Side-chain changes in a minibinder designed against SmbP

The target is the metal-binding protein SmbP from Methylococcales, or possibly one domain of it.

Target sequence: MKLTNIKFTSLWAGIVLSFCSLSAYAAENHMEQALKHAEASAKASDGKSIAEHAETALKHAKVSDEHLDAGIKSLDEAIEHGKQGHSDLAKKAAEEAVTHLKAAK

Starting binder sequence: QIIKKMKKNAKKIIKILAAIIAKVKKAAKKKKGGGGKSKSVKKAIKILKKVIKIIKKIQKKIKKIAQ

Computed backbone of the complex, before any changes:
């Protein structure tokens, strides 16, 4: 097996790309972004600006709703695994749920 | 903790959006002379109502989780 410098470099590149995607996704905190743009809409003085901020708020609210759905699904899985005595799977599902809820908040 | 945060943010967003809609409706009435609302104001109100609808949907989901 050759998990040498080439595989390590490829792994690092893959981790960096995944981290950047996850960071951008998690850093948005879509409910908080929706709140930010709702506040900006409140400060806007013309209909065009109000609509633009409202549209951005809508986009983030939709993404937050999608993550909440995924988080709820992962929570249900964690509960099911816990009832079955599958502690490792329950922990894994709970961790997934937290990831989605963090994106949704 | 995350669920509590989402509950707080959802309440704040609904309050803010309702206040914006009321302000926009008041401003449109001030400008009335029978002309009605401008196209951009009507569009803004429509979008804000859509955001409120989604946030209320999220609130229902959060309420179910908390139970």
């Amino acid at each position: 097996m050759k998990l040498t410098n080439i595989k390590f470099t490829s792994l690092w590149a893959g981790i960096v790309l995944s981290f950047c995607s996850l960071s951008a996704y998690a850093a948005e905190n879509h409910m908080e972004q929706a709140l930010k743009h709702a506040e900006a809409s409140a400060k806007a003085s013309d209909g065009k600006s109000i609509a633009e901020h409202a549209e951005t708020a809508l986009k983030h609210a939709k993404v937050s709703d999608e993550h909440l759905d995924a988080g709820i699904k992962s929570l249900d899985e964690a509960i099911e695994h816990g009832k079955q005595g599958h502690s490792d799977l329950a922990k894994k599902a709970a961790e997934e749920a937290v990831t989605h809820l963090k994106a949704a908040k | 903790q995350i669920i509590k945060k989402m509950k707080k943010n959802a309440k704040k967003i609904i309050k803010i959006l309702a206040a914006i809609i009321a302000k926009v409706k008041k401003a449109a009435k001030k400008k009335k002379g029978g002309g009605g609302k401008s196209k951009s104001v009507k569009k803004a109100i429509k979008i804000l109502k859509k955001v409120i609808k989604i946030i209320k949907k999220i609130q229902k989901k959060i309420k179910k989780i908390a139970q």

All structures and binding outcomes described here are computed predictions, not measurements.

The first mutant, I20T, is predicted to engage the target more strongly than the starting design. In the binder's first helix, Ile20 rests against Ser41 and Ala42 of the target. Thr20 keeps only Ala42, while binder Asn9 gains contact with target Leu35. A smaller, partly polar side chain may suit this spot better than a bulky hydrocarbon. The mutant becomes the reference, the design on which the next change is made and against which it is judged.

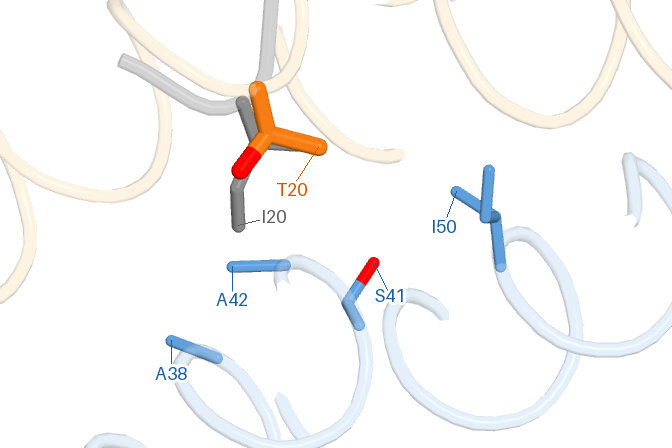
I20T, with the old side chain in gray, the new one in orange, and target residues Ala38, Ser41, Ala42 and Ile50 in blue. Here and below, any dashes link polar atoms that lie close in one sampled model; a bond that most other predictions lack is treated as absent in the text.

After S40A, modelled binding moves neither up nor down. Ser40, in the binder's second helix, lies against target Gly47, and alanine does the same. The serine hydroxyl appears dispensable, but removing it brings no advantage, so the reference stands.

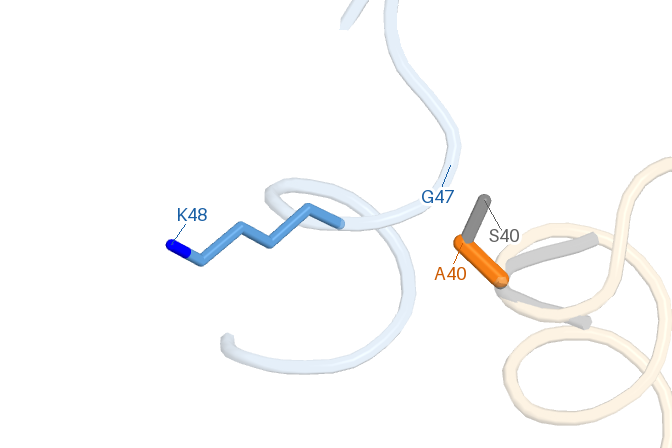
S40A beside target Gly47 and Lys48.

For K15R+V41L+I54V, the predicted direction of binding is upward. Binder position 15 makes no lasting target contact with either side chain, and Leu41 only grazes target Gly47. Shortening binder Ile54 to valine preserves contact with target Ala61 and Lys62 but gives up Leu58. Elsewhere, binder Val24 reaches target Ile50 and binder Ser40 hydrogen-bonds to the backbone of target Lys48, while binder Ile47 and Ile58 lose target Leu58 and Leu68, respectively. No single change can be credited, and all three enter the reference.

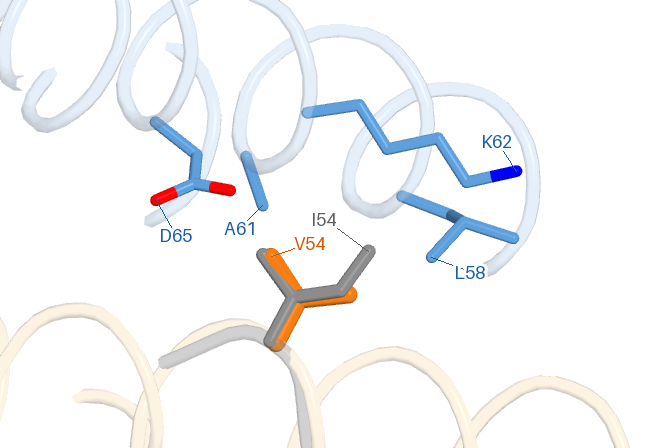
I54V among target Leu58, Ala61, Lys62 and Asp65.

Predicted engagement intensifies with V24S. Val24, in the binder's first helix, leans on target Ile50, which serine scarcely reaches. Binder Met6 and Asn9 now meet target Met31 in place of binder Ile13, and binder Leu41 settles against target Gly47, although the hydrogen bond from binder Ser40 disappears. Since the local contact diminishes, the benefit may come from a small adjustment in how the helices sit. Ser24 is carried forward.

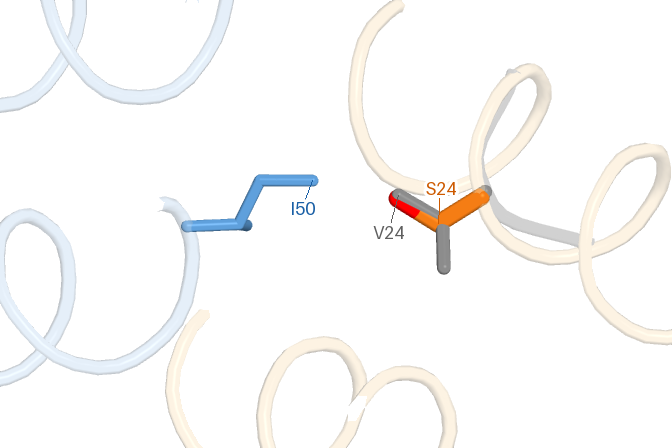
V24S next to target Ile50.

With A44F, modelled binding falls far below that of the reference. Ala44, in the binder's second helix, fits against target Ile50 and Ala51, whereas the phenylalanine mutant cannot be placed on the target with any certainty. The likely reason is that the helices approach closely enough here to admit a methyl group but not an aromatic ring. Alanine is retained.

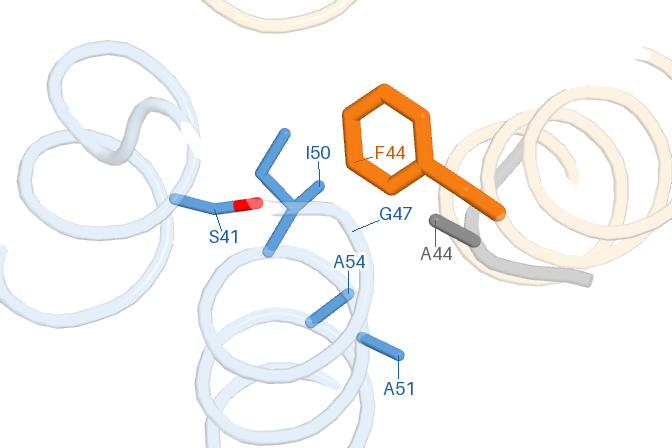
A44F with target Ser41, Gly47, Ile50, Ala51 and Ala54.

The predicted effect of K61Y is a steep decline in binding. Binder Lys61 forms salt bridges with target Asp65 and Asp69 and also lies along Leu68, so it uses both its charge and its hydrocarbon stem. Tyr61 holds no stable contact, and the binder adopts a different pose. The lysine probably anchors this part of the second helix to the acidic patch in a way that a neutral ring cannot, and it stays.

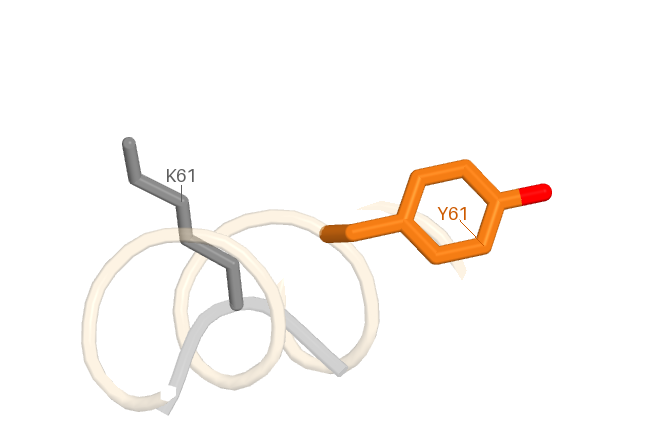
K61Y, with the old binder laid onto the new pose and no target residue near enough to be drawn.

Engagement by the S40Y mutant is predicted to wane. Tyrosine keeps the contact that binder Ser40 makes with target Gly47 and extends to Lys48, so the loss comes despite wider contact. As alanine was tolerated, the trouble is more plausibly the bulk of the ring than the removal of serine. The change is not adopted.

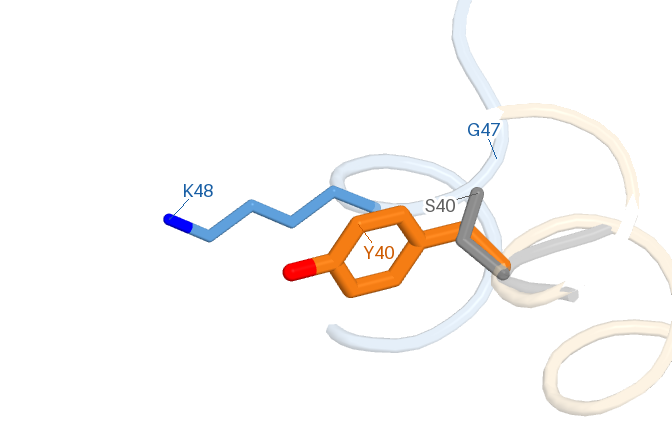
S40Y beside target Gly47 and Lys48.

Modelled binding drops sharply after A10W. Ala10, in the binder's first helix, only brushes target Met31. Trp10 contacts target Met31, Ala61, Ser64, Asp65 and Leu68 and hydrogen-bonds to the backbone of Ala61, but does so in a different pose. Much of that surface is where the binder's second helix lies in the reference, which suggests that the indole gains its contacts by displacing a better arrangement. Ala10 remains.

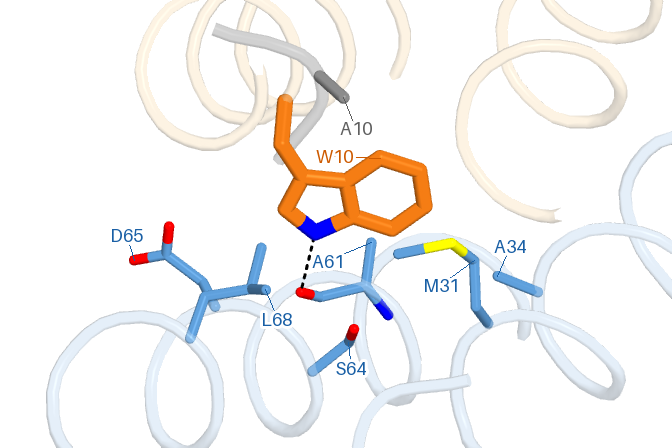
A10W, with the old binder laid onto the new pose, among target Met31, Ala61, Ser64, Asp65 and Leu68.

For I65L, the prediction points to stronger binding. Near the end of the binder's second helix, both isoleucine and leucine rest on target Ile72, so the contacts do not explain the gain. Leucine generally favors a helix more than the β-branched isoleucine does, and it may also fit this hydrophobic spot more comfortably. This mutant becomes the reference.

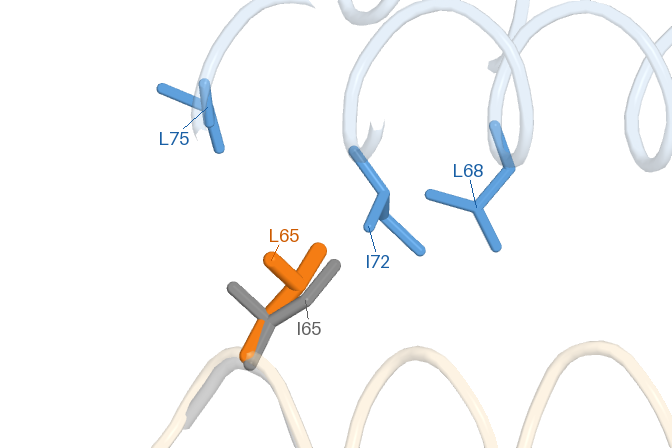
I65L near target Leu68, Ile72 and Leu75.

Predicted engagement persists essentially unchanged with S40D. Like binder Ser40, aspartate touches target Gly47, and it forms no salt bridge with the neighboring Lys48. Taken with the alanine and tyrosine mutants, this suggests that size matters more than polarity or charge at this position. Serine is kept.

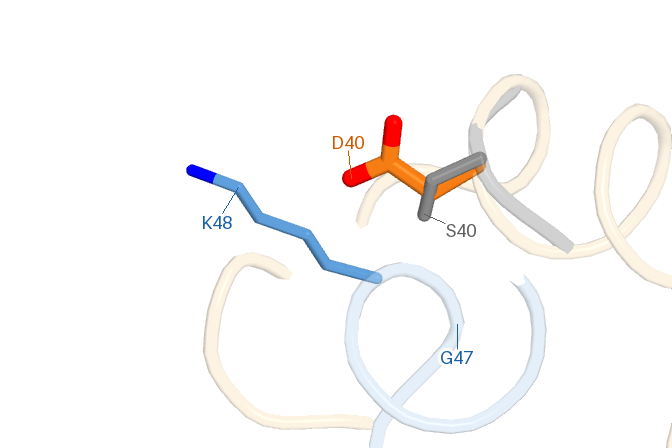
S40D beside target Gly47 and Lys48.

After I2M, modelled binding moves downward. At the start of the binder's first helix, Ile2 contacts target Leu101, Lys102 and Lys105, and methionine reaches the same residues. The contacts offer no explanation, though a more flexible side chain may cost more to hold in place. The reference is left as it is.

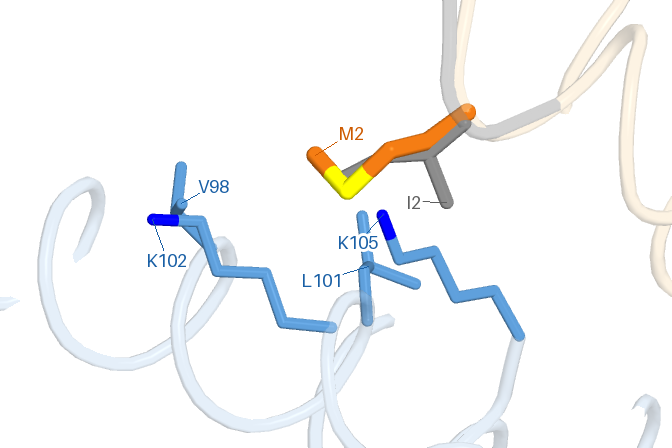
I2M with target Val98, Leu101, Lys102 and Lys105.

K50E shifts predicted binding in neither direction. Lys50, in the binder's second helix, lies against target Leu58, and glutamate keeps that contact despite its opposite charge. The contact presumably depends on the methylene groups that both side chains share. The change is not taken up.

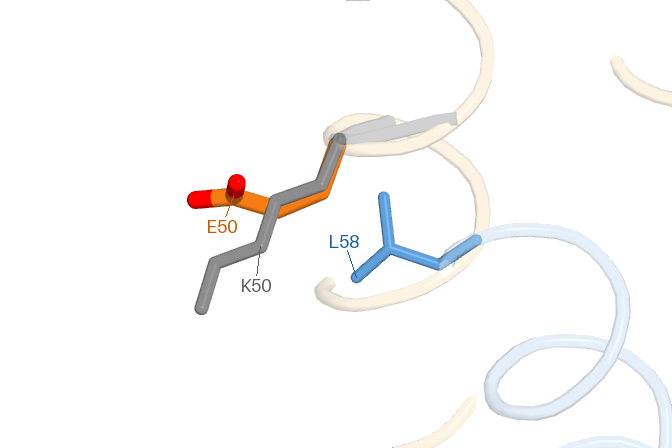
K50E next to target Leu58.

Engagement is predicted to weaken greatly with I13N+V54Y+I58V. In the reference, binder Ile13 meets target Ala34 and Leu35, binder Val54 meets target Ala61 and Lys62, and binder Ile58 meets target Met31, Ser64 and Asp65. The mutant yields no reliable model of the complex. A polar amide on a hydrophobic patch, a large ring in a close fit and a shortened side chain could each do harm, but their effects cannot be separated. All three are discarded.

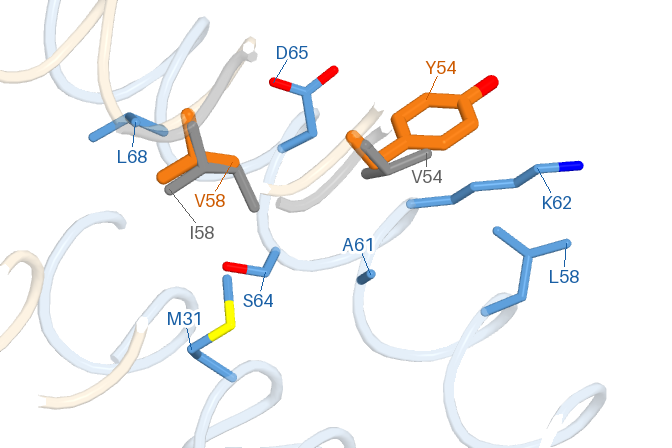
V54Y and I58V with target Met31, Leu58, Ala61, Lys62, Ser64, Asp65 and Leu68.

With K43T, modelled binding stays about level. Position 43 belongs to the binder's second helix, but neither lysine nor threonine makes a persistent contact with the target, which probably explains the indifference. The reference keeps Lys43.

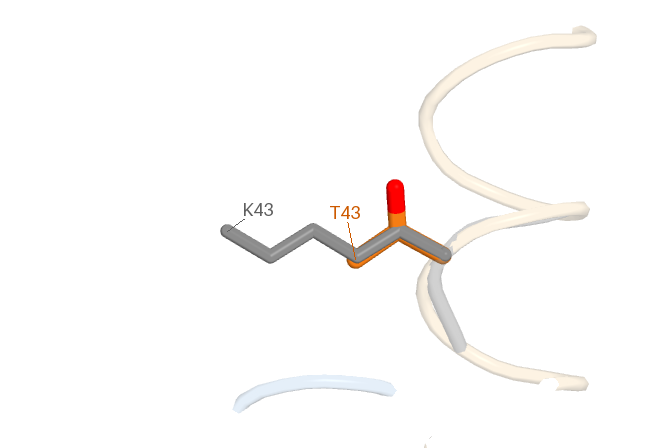
K43T, with no target residue near enough to be drawn.

For L48F+V51P+V54L, the predicted direction is steeply downward. All three changes lie in the binder's second helix. Phe48 adds target Ser41 and Ile50 to the Ala54 contact made by leucine, and Leu54 adds target Asp65 to Ala61 and Lys62. Pro51 keeps target Leu58 but loses Ala57. The first helix also rearranges its contacts: among other shifts, binder Lys12 gains a salt bridge with target Glu39, while binder Met6 and Asn9 leave target Met31. Proline is a natural suspect because it interrupts helical hydrogen bonding, although crowding by the larger residues may contribute. None of the changes is kept.

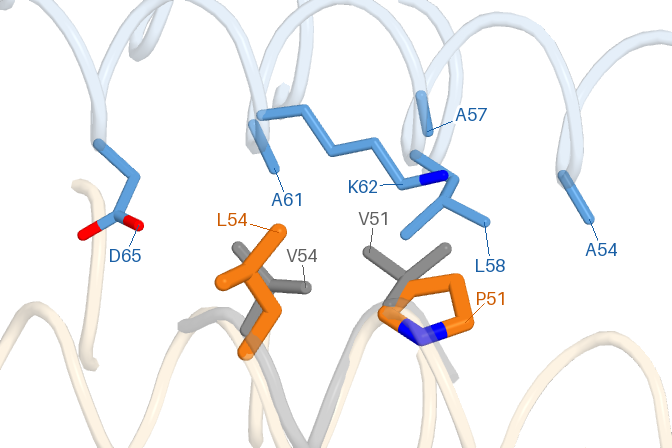
V51P and V54L with target Ala54, Ala57, Leu58, Ala61, Lys62 and Asp65.

Predicted engagement falls markedly with A10K+I47M+L48A. Binder Ala10 sits against target Met31 in the current reference, whereas lysine makes only glancing contact. Replacing binder Ile47 with methionine exchanges target Ala51 for Glu55 while keeping Ala54, and binder Ala48 all but loses the contact that leucine had with target Ala54. In the first helix, Met6 moves from target Met31 to Leu68, Ile13 picks up target Met31, and Asn9 loses target Leu35. Looser hydrophobic packing and a charge near a nonpolar patch are both plausible causes, and neither is isolated. The reference stands.

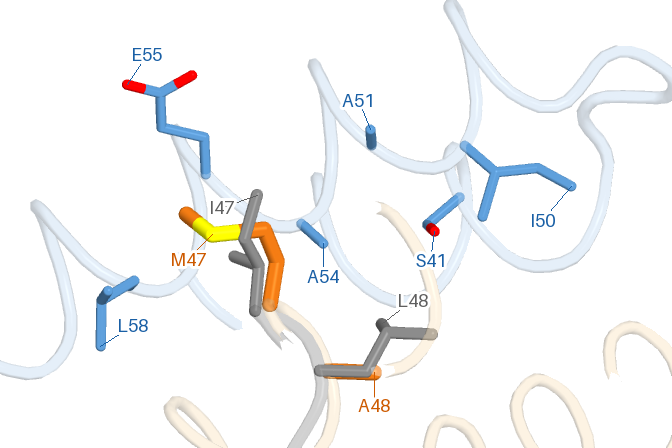
I47M and L48A with target Ile50, Ala51, Ala54, Glu55 and Leu58.

After Q1S+I2M+K57R, modelled binding rises far above that of the reference. The binder's first residue has no sustained target contact as glutamine or serine, and Met2 meets target Leu101, Lys102 and Lys105 just as isoleucine does. In the second helix, Arg57 preserves the salt bridge that lysine makes with target Asp65. Binder Ala10 loses its contact with target Met31. These contacts do not account for so large a gain. Since I2M alone was unfavorable on the same reference, the benefit presumably comes from the other changes or from the combination. Arginine may pair better with the carboxylate, and serine may help to start the helix, but neither is tested alone. All three are carried forward.

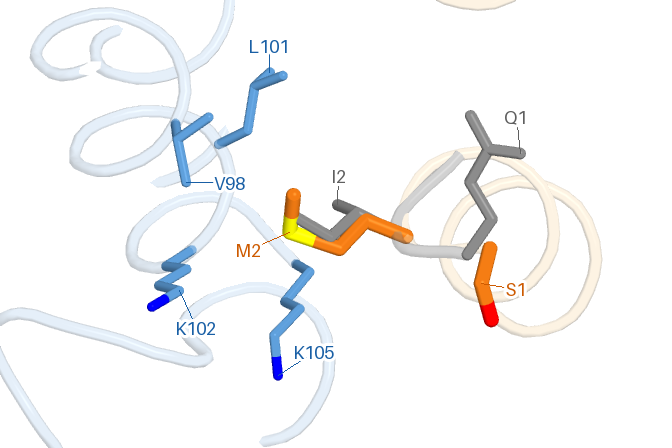
Q1S and I2M with target Val98, Leu101, Lys102 and Lys105.

Applied to the new reference, K50E leaves predicted binding about where it was. Binder Glu50 again takes over the lysine's contact with target Leu58, and binder Met6 gains target Leu68 without evident benefit. Charge at position 50 thus seems unimportant in both backgrounds, and lysine is retained.

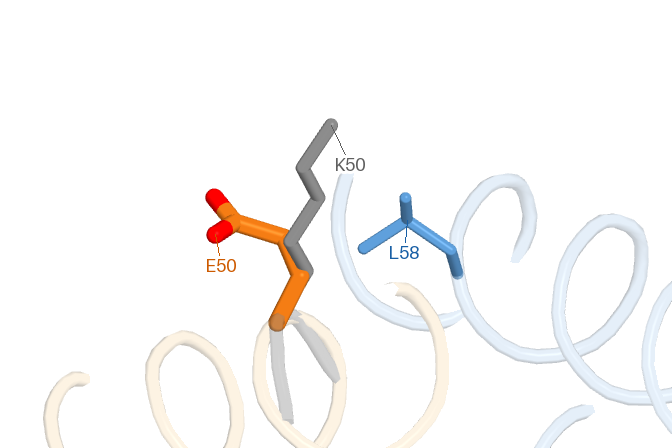
K50E in the new background, next to target Leu58.

The best design overall is the reference established by Q1S+I2M+K57R, which differs from the starting binder by Q1S+I2M+K15R+I20T+V24S+V41L+I54V+K57R+I65L. It is predicted to bind far better than the start, and its interface is modelled with confidence.

Final binder sequence: SMIKKMKKNAKKIIRILAATIAKSKKAAKKKKGGGGKSKSLKKAIKILKKVIKVIKRIQKKIKKLAQ

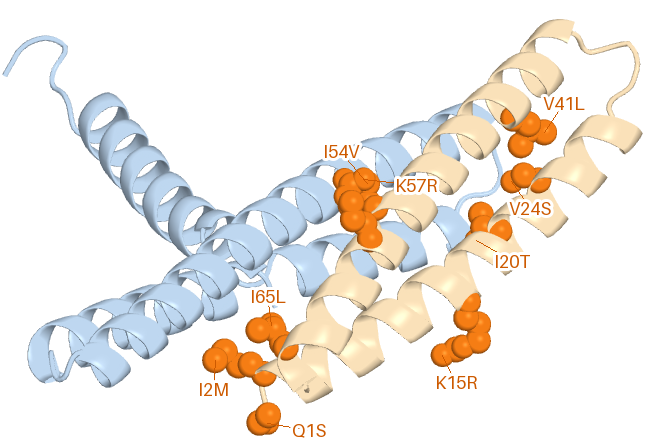
The whole final complex, with the target in pale blue, the binder in pale orange and the side chains that differ from the start as orange spheres.

For this target, the predictions favor two binder helices fitted closely to an alanine-rich surface, mostly through small and medium aliphatic side chains. The binder's second helix carries much of the interface. Ala44, Ile47, Leu48, Val51 and Val54 cover the target from Ile50 to Lys62, Ile58 reaches target Met31 and Leu68, and Leu65 rests on target Ile72. Beside this strip, the target's Asp65 and Asp69 call for positive charge, supplied by binder Lys61 and Arg57. In the first helix, Met2 and Met6 lie against the target's C-terminal end, while Asn9, Ile13, Ile16 and Leu17 cover its surface from Met31 to Glu39. Most of these positions are either never varied or varied only in groups, so their preferences rest largely on the modelled contacts.

The predictions also favor small side chains at binder positions 10, 20, 24, 40 and 44, with threonine at 20 and serine at 24 preferred to the original hydrophobic residues. Positions 43 and 50 tolerate the changes in charge that were tried. They disfavor aromatic rings at 10, 40 and 44, the replacement of Lys61 by a neutral ring and, less certainly, proline or polar residues within the hydrophobic face. Added contacts are no guide in themselves, since several bulkier mutants touch more of the target and are nevertheless predicted to bind less well.